Putting a nanobody on the tail face of a small sulfur carrier protein, one mutation at a time

The target here is the bacterial molybdopterin synthase sulfur carrier subunit, a small protein whose C-terminal tail carries the sulfur used in making molybdenum cofactor. The site sits beside that tail, and it poses a mixed chemical problem. Phe8, Ala52, Phe57, Val71, Ile73, Pro74 and Val76 of the target offer a greasy surface, but charged side chains fringe it: Arg6 and Arg12 on one hand, Glu13, Glu55 and Glu56 on the other. A binder has to cover the grease without stranding the charges. Every structure and every outcome below came out of a computer model; nothing was measured at the bench.

Target sequence: MIVEVRYFAVLRERAGLAAESVETAVGTAAELYDELAARHAFDLPRTLLRVAVNEEFADWSHRLSPGDRIVFIPPVAGG

The binder is a nanobody, numbered straight along the chain rather than by an antibody scheme.

Starting binder sequence: QVQLQESGGGLVQAGGSLRLSCAVSGIALSLYIVYWYRQAPGKQRELVAIIFDNGLRLYADSAKGRFTISRDNTKNTVYLQMDNLKPEDTAVYYCNAGRITTHYWGQGTQVTVSS

In silico complex, binder last:
Amino acid sequence: MIVEVRYFAVLRERAGLAAESVETAVGTAAELYDELAARHAFDLPRTLLRVAVNEEFADWSHRLSPGDRIVFIPPVAGG
Amino acid sequence: QVQLQESGGGLVQAGGSLRLSCAVSGIALSLYIVYWYRQAPGKQRELVAIIFDNGLRLYADSAKGRFTISRDNTKNTVYLQMDNLKPEDTAVYYCNAGRITTHYWGQGTQVTVSS
Repeated sequence: MIVEVRYFAVLRERAGLAAESVETAVGTAAELYDELAARHAFDLPRTLLRVAVNEEFADWSHRLSPGDRIVFIPPVAGG
Repeated sequence: QVQLQESGGGLVQAGGSLRLSCAVSGIALSLYIVYWYRQAPGKQRELVAIIFDNGLRLYADSAKGRFTISRDNTKNTVYLQMDNLKPEDTAVYYCNAGRITTHYWGQGTQVTVSS
């Protein structure tokens, strides 16, 4: 399936791009992050992040649908 | 020197509205992700709303449908419009501007909603 991913902050810097269309066989937001973290060498574990799907906060167990718009939200430093 | 200054807080009756402002100097706010947080007495600080540098907006469940975050880049200011206020919205509200790993905090503005 194809999903749309947007990167912000440290994740955007590490990926070297602000957005990508991702063809993936995984079923959940958690699995998607793990796949993209391996691809882009992200070093932030999911426990430090939040995920949003289609402009709403979601659980990491969220099951992906074709065309989902995924955002990974890095932590607020100093907080 | 970067400064964030919240304003617009105060005492309001339940059902009322307030508009908070976060005026920013020392950085171009359009390059930053801006967060509104709040902290009630005896509670942990909680996220209320985010506006991303590309204009995407996210809201906590407690704020959804009642609060609106917005940005005016010509005034280097972010707003939180709070409608249909409830006593449980009583808190100190903080803005935070973040880019990559750098975050700047304001001093906070008190919002008190009387029943």

At the start, the binder's CDR2 did much of the work: Ile50, Phe52 and Leu58 covered nonpolar target residues, while Asp53 paired with the target's Arg12. CDR3 added Ile100 and His103. Each variant below changed the running best at that point.

The first mutation was Asn54Asp, in CDR2, where Asn54 rested against the target's Phe8. The variant was built from the starting design, and toward the target it was predicted to be the stronger binder. It became the running best. Asp54 kept the Phe8 contact and added a salt bridge to the target's Arg6. The likely reason is charge: an acid can pair with that arginine, and a neutral asparagine can't.

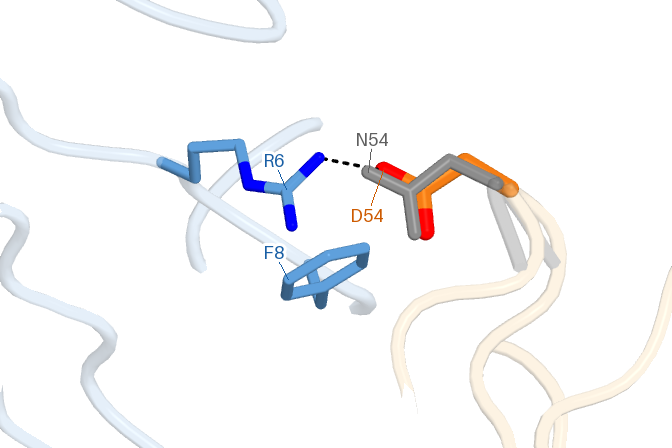
Close-up of Asn54Asp near the target's Arg6 and Phe8, with the old side chain in gray, the new one in orange and the target's residues in blue. Only one of the repeated predictions is pictured each time, with dashes for its possible hydrogen bonds; a bond that most other predictions lack is treated as absent in the text.

Next came Leu29Ala + Asp53Glu + Gly98Leu. Leu29 (CDR1) and Gly98 (CDR3) had no steady target contact, while Asp53 held its salt bridge with the target's Arg12. With all three mutations aboard, the binder's affinity for the target was predicted to rise, so the set was carried forward. Glu53 gave up Arg12, but lay against Phe8 and hydrogen-bonded to the backbone of Ala9. Leu98 covered the target's Ala9 and Pro74, and Ala29 still touched nothing. The added nonpolar surface at 98 may have helped, but the three mutations can't be separated here.

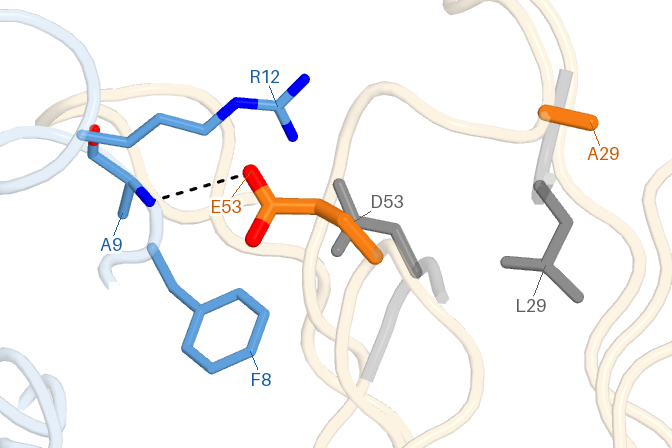
Close-up of Asp53Glu and Leu29Ala, with the target's Phe8, Ala9 and Arg12 drawn.

Tyr35Trp + Phe52Leu + Leu58Ile followed. In the running best, Tyr35 (CDR1) hydrogen-bonded to the backbone of the target's Pro74 and touched Val76; Phe52 covered Phe8, Val71 and Ile73; Leu58 sat among Ala52, Glu55, Phe57 and Ile73. Under these mutations, the predicted affinity moved downward, and the running best stayed put. Trp35 lost the hydrogen bond but reached Ile73 and Val76, Leu52 kept only Phe8, and Ile58 held all its old contacts and added Glu56. The smaller, non-aromatic side chain at 52 is one plausible culprit, though nothing here isolates it.

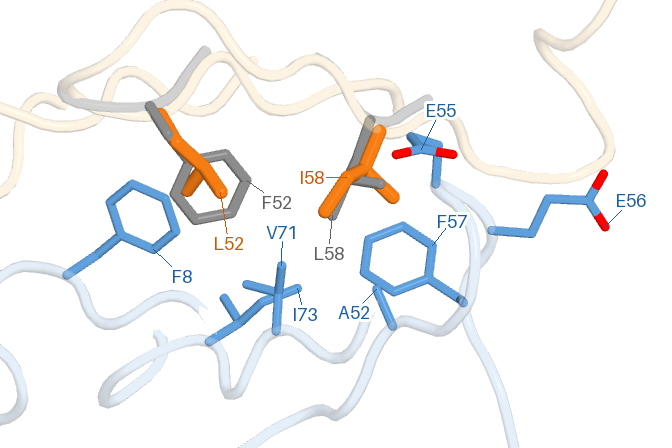
Close-up of Leu58Ile and Phe52Leu, with the target's Phe8, Ala52, Glu55, Glu56, Phe57, Val71 and Ile73 drawn.

Leu58Ser tested position 58 alone, replacing the leucine that sat among the target's Ala52, Glu55, Phe57 and Ile73. The variant was built from the running best, and toward the target it was predicted to be much the weaker binder. It was not kept. Ser58 still touched Glu55 and Phe57 but lost Ala52 and Ile73. Serine is small and polar, so it probably left part of this greasy pocket uncovered.

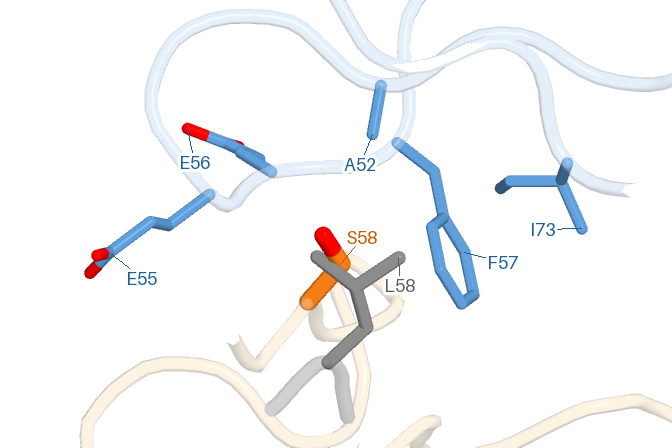
Close-up of Leu58Ser, with the target's Ala52, Glu55, Glu56, Phe57 and Ile73 drawn.

Leu31Ala + Tyr59Met moved to the edges. Leu31 (CDR1) had no steady contact with the target, and Tyr59 (CDR2) only grazed its Phe57. With both mutations, the binder's affinity was predicted to hold about steady, and the running best was left unchanged. Ala31 still touched nothing and Met59 still only grazed Phe57. Side chains that do so little at the interface plausibly have little to lose.

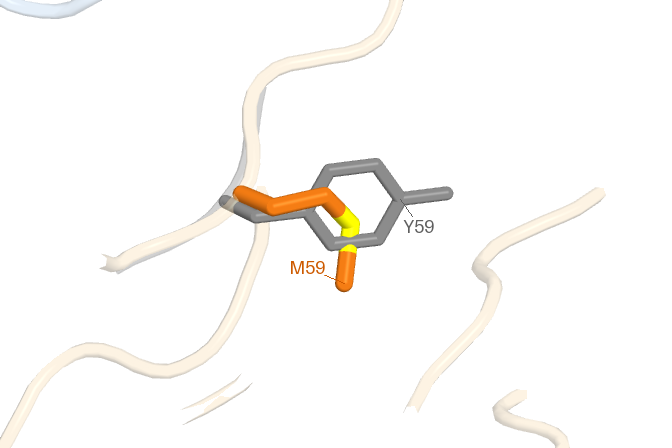
Close-up of Leu31Ala's partner mutation, Tyr59Met, with no target residue near enough to be drawn.

Ile33Arg put a charge in CDR1, where Ile33 lay against the target's Phe8 and Pro74. Under this mutation, predicted affinity moved sharply downward, and the running best stood. The model gave no trustworthy placement for the variant, so there are no new contacts to read. A long, positively charged side chain is a likely misfit for a spot that had held a nonpolar one between Phe8 and Pro74.

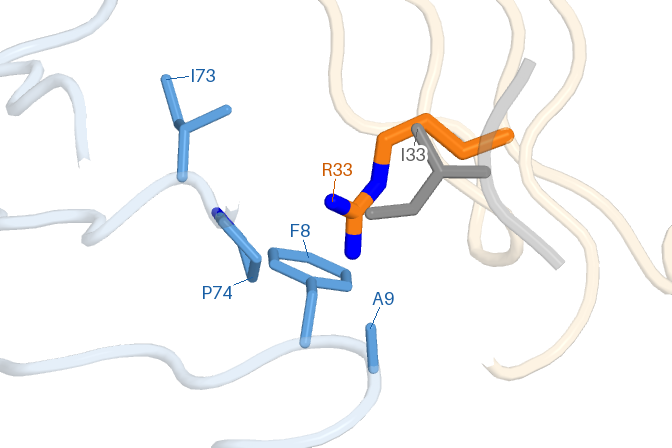
Close-up of Ile33Arg, with the target's Phe8, Ala9, Ile73 and Pro74 drawn.

Leu98Arg made a similar swap in CDR3, where Leu98 covered the target's Ala9 and Pro74. The variant was built from the running best, and toward the target it was predicted to be far the weaker binder. It was dropped. Arg98 kept Pro74 and gained a hydrogen bond to the backbone of Pro75, but it lost Ala9, and Ile100 next door lost its backbone hydrogen bond with Val10. The new polar contact apparently didn't repay the loss of a nonpolar side chain.

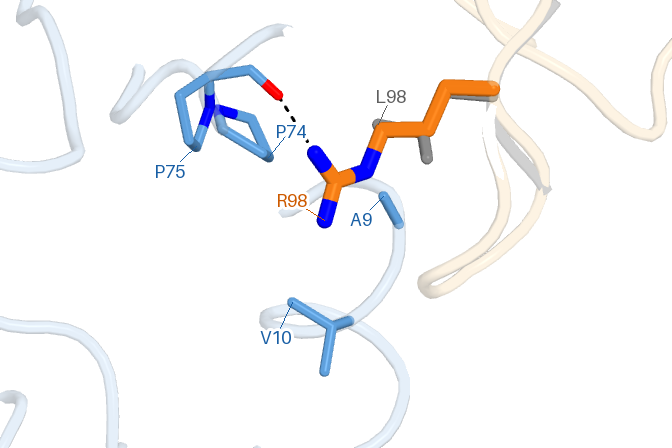
Close-up of Leu98Arg, with the target's Ala9, Val10, Pro74 and Pro75 drawn.

Asp54Phe went back to the CDR2 acid that paired with the target's Arg6 and rested on Phe8. Should the binder carry this mutation, its affinity was predicted to fall a long way, so Asp54 stayed. Phe54 merely brushed Arg6 and Arg12, and neighboring Glu53 lost its contacts with Phe8 and Ala9. An aromatic ring has no negative charge to offer Arg6, which is probably a large part of the cost.

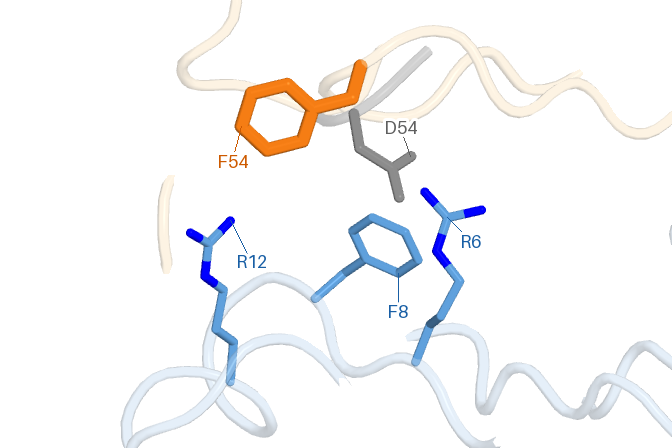
Close-up of Asp54Phe, with the target's Arg6, Phe8 and Arg12 drawn.

Ile100Pro changed the CDR3 residue whose backbone hydrogen-bonded with the backbone of the target's Val10, and whose side chain covered Val10 and Glu13. Under this mutation, predicted affinity moved downward, and the running best was retained. Pro100 only skimmed Ala9, Val10 and Glu13, and the backbone hydrogen bond was gone. Proline's nitrogen has no hydrogen to give and its ring stiffens the chain, so either could have contributed.

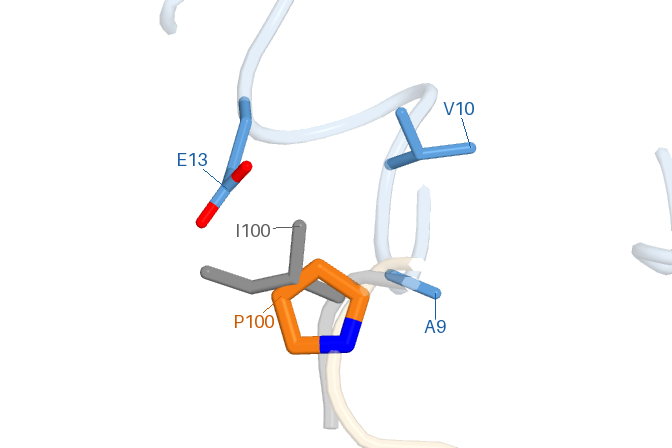
Close-up of Ile100Pro, with the target's Ala9, Val10 and Glu13 drawn.

Tyr35Thr + Tyr59Gly cut down two tyrosines. Tyr35 hydrogen-bonded to the backbone of the target's Pro74 and lay on Val76; Tyr59 grazed Phe57. The variant was built from the running best, and toward the target it was predicted to be neither clearly stronger nor clearly weaker. It didn't replace the running best. Thr35 just brushed Val76, and Gly59 still grazed Phe57. Elsewhere, Tyr37 gained a hydrogen bond to the backbone of Val76, while Leu98 lost Pro74. The new contacts may have offset the lost ones, but that is a guess.

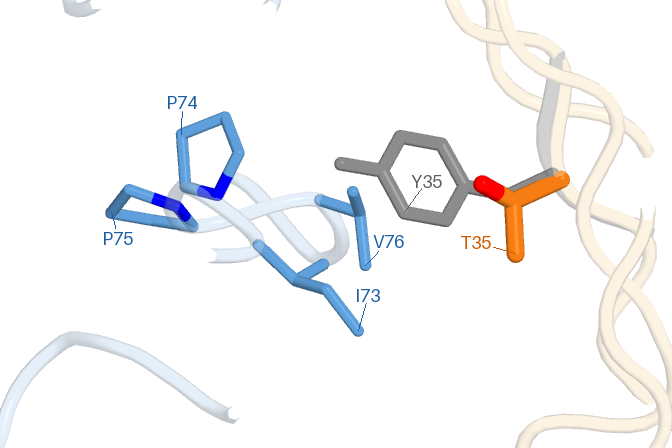
Close-up of Tyr35Thr, with the target's Ile73, Pro74, Pro75 and Val76 drawn.

Ser30Ala altered a CDR1 residue with no steady target contact. With this mutation, the binder's affinity was predicted to stay about level, and the running best was unchanged. Ala30 touched nothing either. That fits a side chain outside the interface.

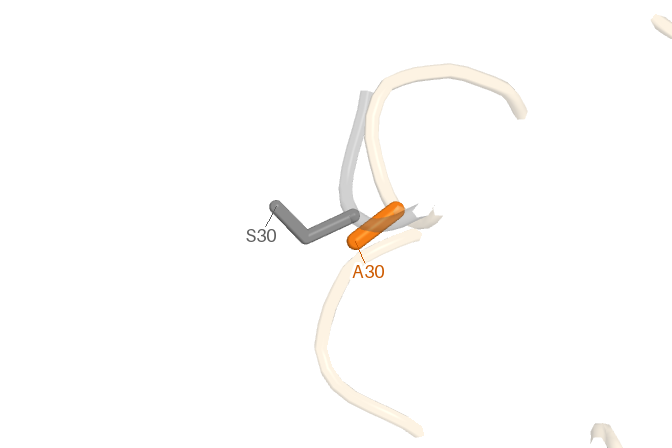
Close-up of Ser30Ala, with no target residue near enough to be drawn.

Ser30Ala + Ile100Leu paired that mutation with a new one in CDR3, where Ile100 held Val10 and Glu13 of the target. Under the pair, predicted affinity barely moved, and the running best remained. Leu100 only grazed Ala9, Val10 and Glu13, and lost the backbone hydrogen bond, much as Pro100 had. Since Ser30Ala alone was about neutral, Ile100Leu looks close to neutral too. The contacts don't separate leucine from proline; proline's stiffness might.

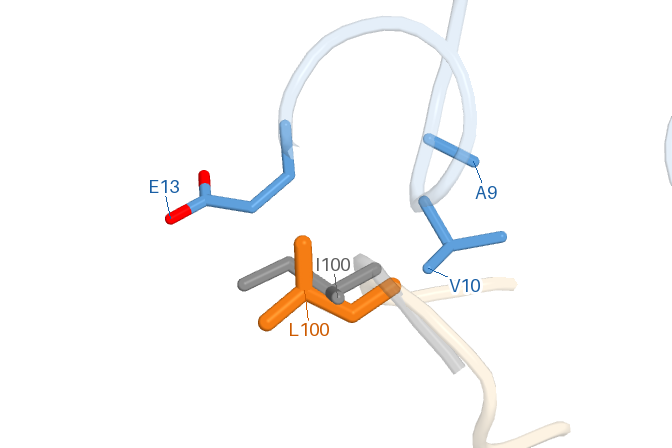
Close-up of Ile100Leu, with the target's Ala9, Val10 and Glu13 drawn.

Phe52Tyr + Glu53Arg + Ile100Val changed three contact residues. Phe52 covered the target's Phe8, Val71 and Ile73; Glu53 touched Phe8 and hydrogen-bonded to the backbone of Ala9; Ile100 held Val10 and Glu13. The variant was built from the running best, and toward the target it was predicted to be far the weaker binder. It was set aside. No reliable placement emerged, so its contacts can't be described. Reversing the charge at 53, close to the target's Arg12, is a reasonable suspect, but the mutations weren't tested apart.

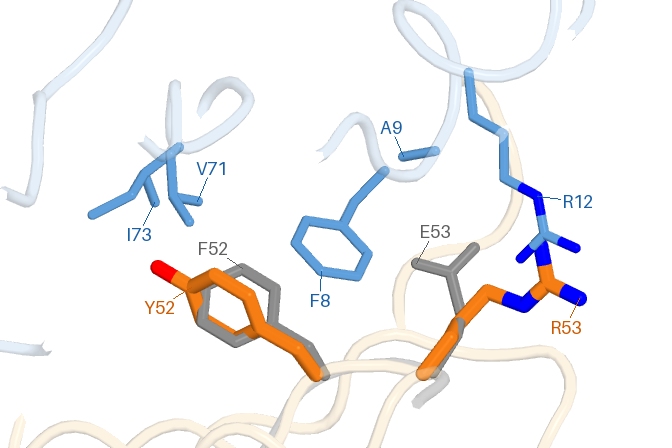
Close-up of Phe52Tyr and Glu53Arg, with the variant laid onto the earlier design's pose and the target's Phe8, Ala9, Arg12, Val71 and Ile73 drawn.

Asp54Gln + Leu56Val + His103Tyr spanned CDR2 and CDR3. Asp54 paired with the target's Arg6; Leu56 touched Arg6, Phe8, Glu55 and Val71; His103 hydrogen-bonded to the backbone of Pro75 and lay on Val76 and Ala77. Should the binder carry all three, its affinity was predicted to fall heavily, and the running best held. Gln54 kept a hydrogen bond to Arg6 but no salt bridge, Val56 only skimmed Arg6 and Phe8, and Tyr103 kept His103's contacts and added Pro75. Losing the charge at 54 probably hurt, though the shorter side chain at 56 could have too.

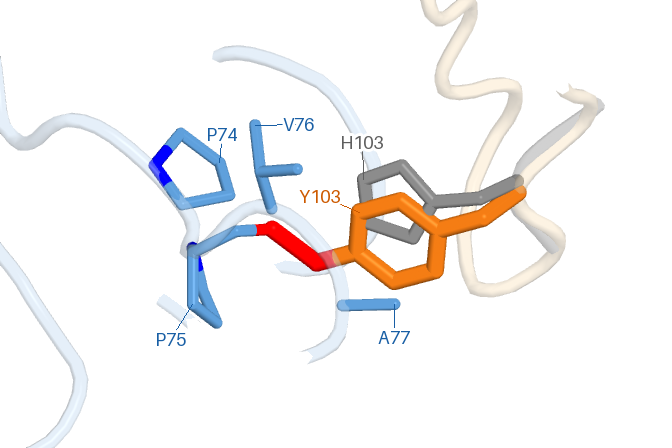
Close-up of His103Tyr, with the target's Pro74, Pro75, Val76 and Ala77 drawn.

Leu56Thr + Arg57Pro + Ile100Leu came next. Leu56 had the four contacts just listed, Arg57 (CDR2) grazed Glu55, and Ile100 held Val10 and Glu13. Under this set, predicted affinity moved downward, and nothing was carried forward. Thr56 kept only a hydrogen bond to Arg6, Pro57 touched nothing, and Leu100 kept Glu13. Ile100Leu had looked near neutral earlier, so the CDR2 pair is the likelier source, perhaps through the nonpolar surface lost at 56.

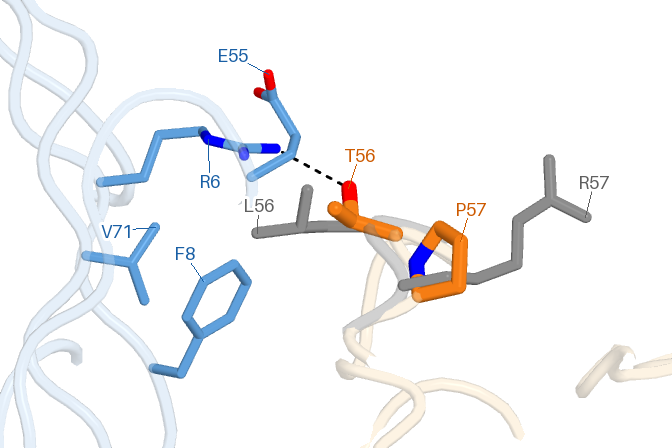
Close-up of Leu56Thr and Arg57Pro, with the target's Arg6, Phe8, Glu55 and Val71 drawn.

Leu31Ala + Ile33Met returned to CDR1. Leu31 had no steady contact, and Ile33 lay on the target's Phe8 and Pro74. The variant was built from the running best, and toward the target it was predicted to be the stronger binder. Both mutations were carried forward. Met33 kept Pro74 but let go of Phe8, and Leu56 lost Val71, so the contacts don't explain the gain. Leu31Ala had been part of a roughly neutral pair before, which hints at Ile33Met without proving it.

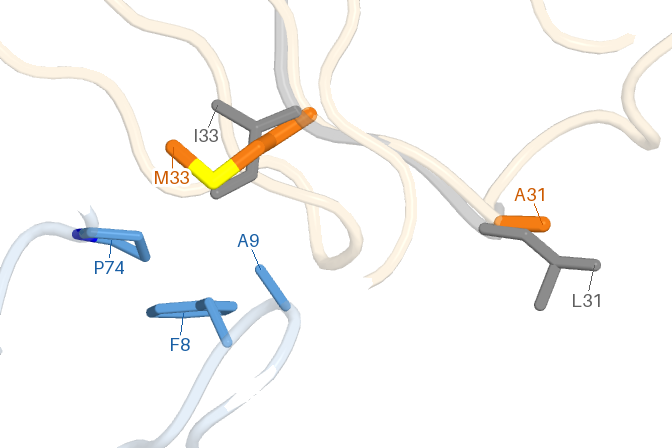
Close-up of Ile33Met and Leu31Ala, with the target's Phe8, Ala9 and Pro74 drawn.

Ile50Phe + Leu56Trp + Tyr59Trp enlarged three CDR2 side chains. Ile50 sat on the target's Phe57, Leu56 now touched Arg6 and Phe8, and Tyr59 grazed Phe57. With all three, the binder's affinity was predicted to drop far, and the running best was kept. Phe50 added Ile73; Trp56 reached Arg6, Glu55, Arg69 and Val71 but lost Phe8; Trp59 still grazed Phe57. More contacts didn't mean a better prediction, and the contacts don't say why. Excess bulk is one possibility.

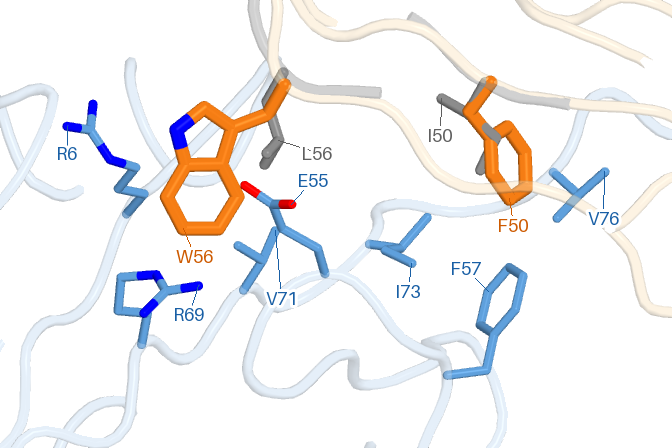
Close-up of Leu56Trp and Ile50Phe, with the target's Arg6, Glu55, Phe57, Arg69, Val71, Ile73 and Val76 drawn.

The overall best was therefore the design carrying Leu29Ala, Leu31Ala, Ile33Met, Asp53Glu, Asn54Asp and Gly98Leu, predicted to bind far more strongly than the start.

Final binder sequence: QVQLQESGGGLVQAGGSLRLSCAVSGIAASAYMVYWYRQAPGKQRELVAIIFEDGLRLYADSAKGRFTISRDNTKNTVYLQMDNLKPEDTAVYYCNALRITTHYWGQGTQVTVSS

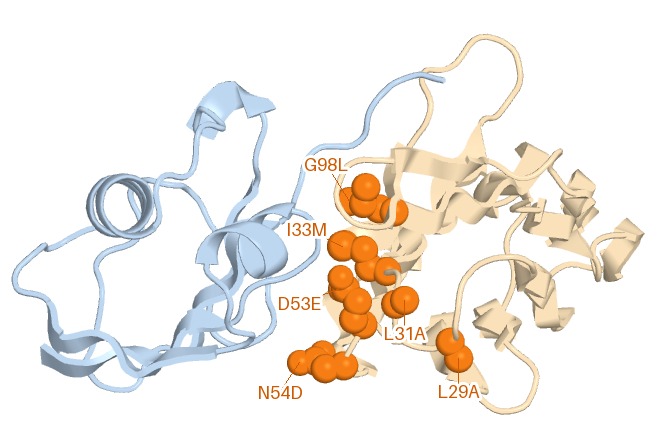
The whole final complex, with the target in pale blue, the binder in pale orange and the side chains that differ from the start as orange spheres.

So what does this target want from a binder? The predictions favored an acid at 54, facing the target's Arg6: aspartate beat asparagine and phenylalanine in single swaps, and glutamine appeared only in a losing group. They favored leucine at 58, against Ala52, Phe57 and Ile73; serine there was costly. They also favored uncharged, nonpolar side chains at 33 and 98, near Pro74, where arginine did badly both times.

Other positions deserve more caution. At 56, valine, threonine and tryptophan each appeared in weaker groups, so leucine is the safer choice, but none was tested alone. The same goes for phenylalanine at 52. Glutamate at 53 arrived in a winning group, with no test of its own. At 100, isoleucine or leucine seemed acceptable and proline didn't. Position 35 looked more forgiving than its contacts suggest, since threonine there, alongside Tyr59Gly, cost little. Positions 30, 31 and 59 sat at or beyond the edge, and changes there did little when no main contact residue changed with them.

What to avoid, on these predictions, is a positive charge among the greasy contacts, the loss of the acid facing Arg6, and a small polar side chain at 58. Counting contacts alone is a poor guide: Ile33Met came with fewer and was still part of a gain.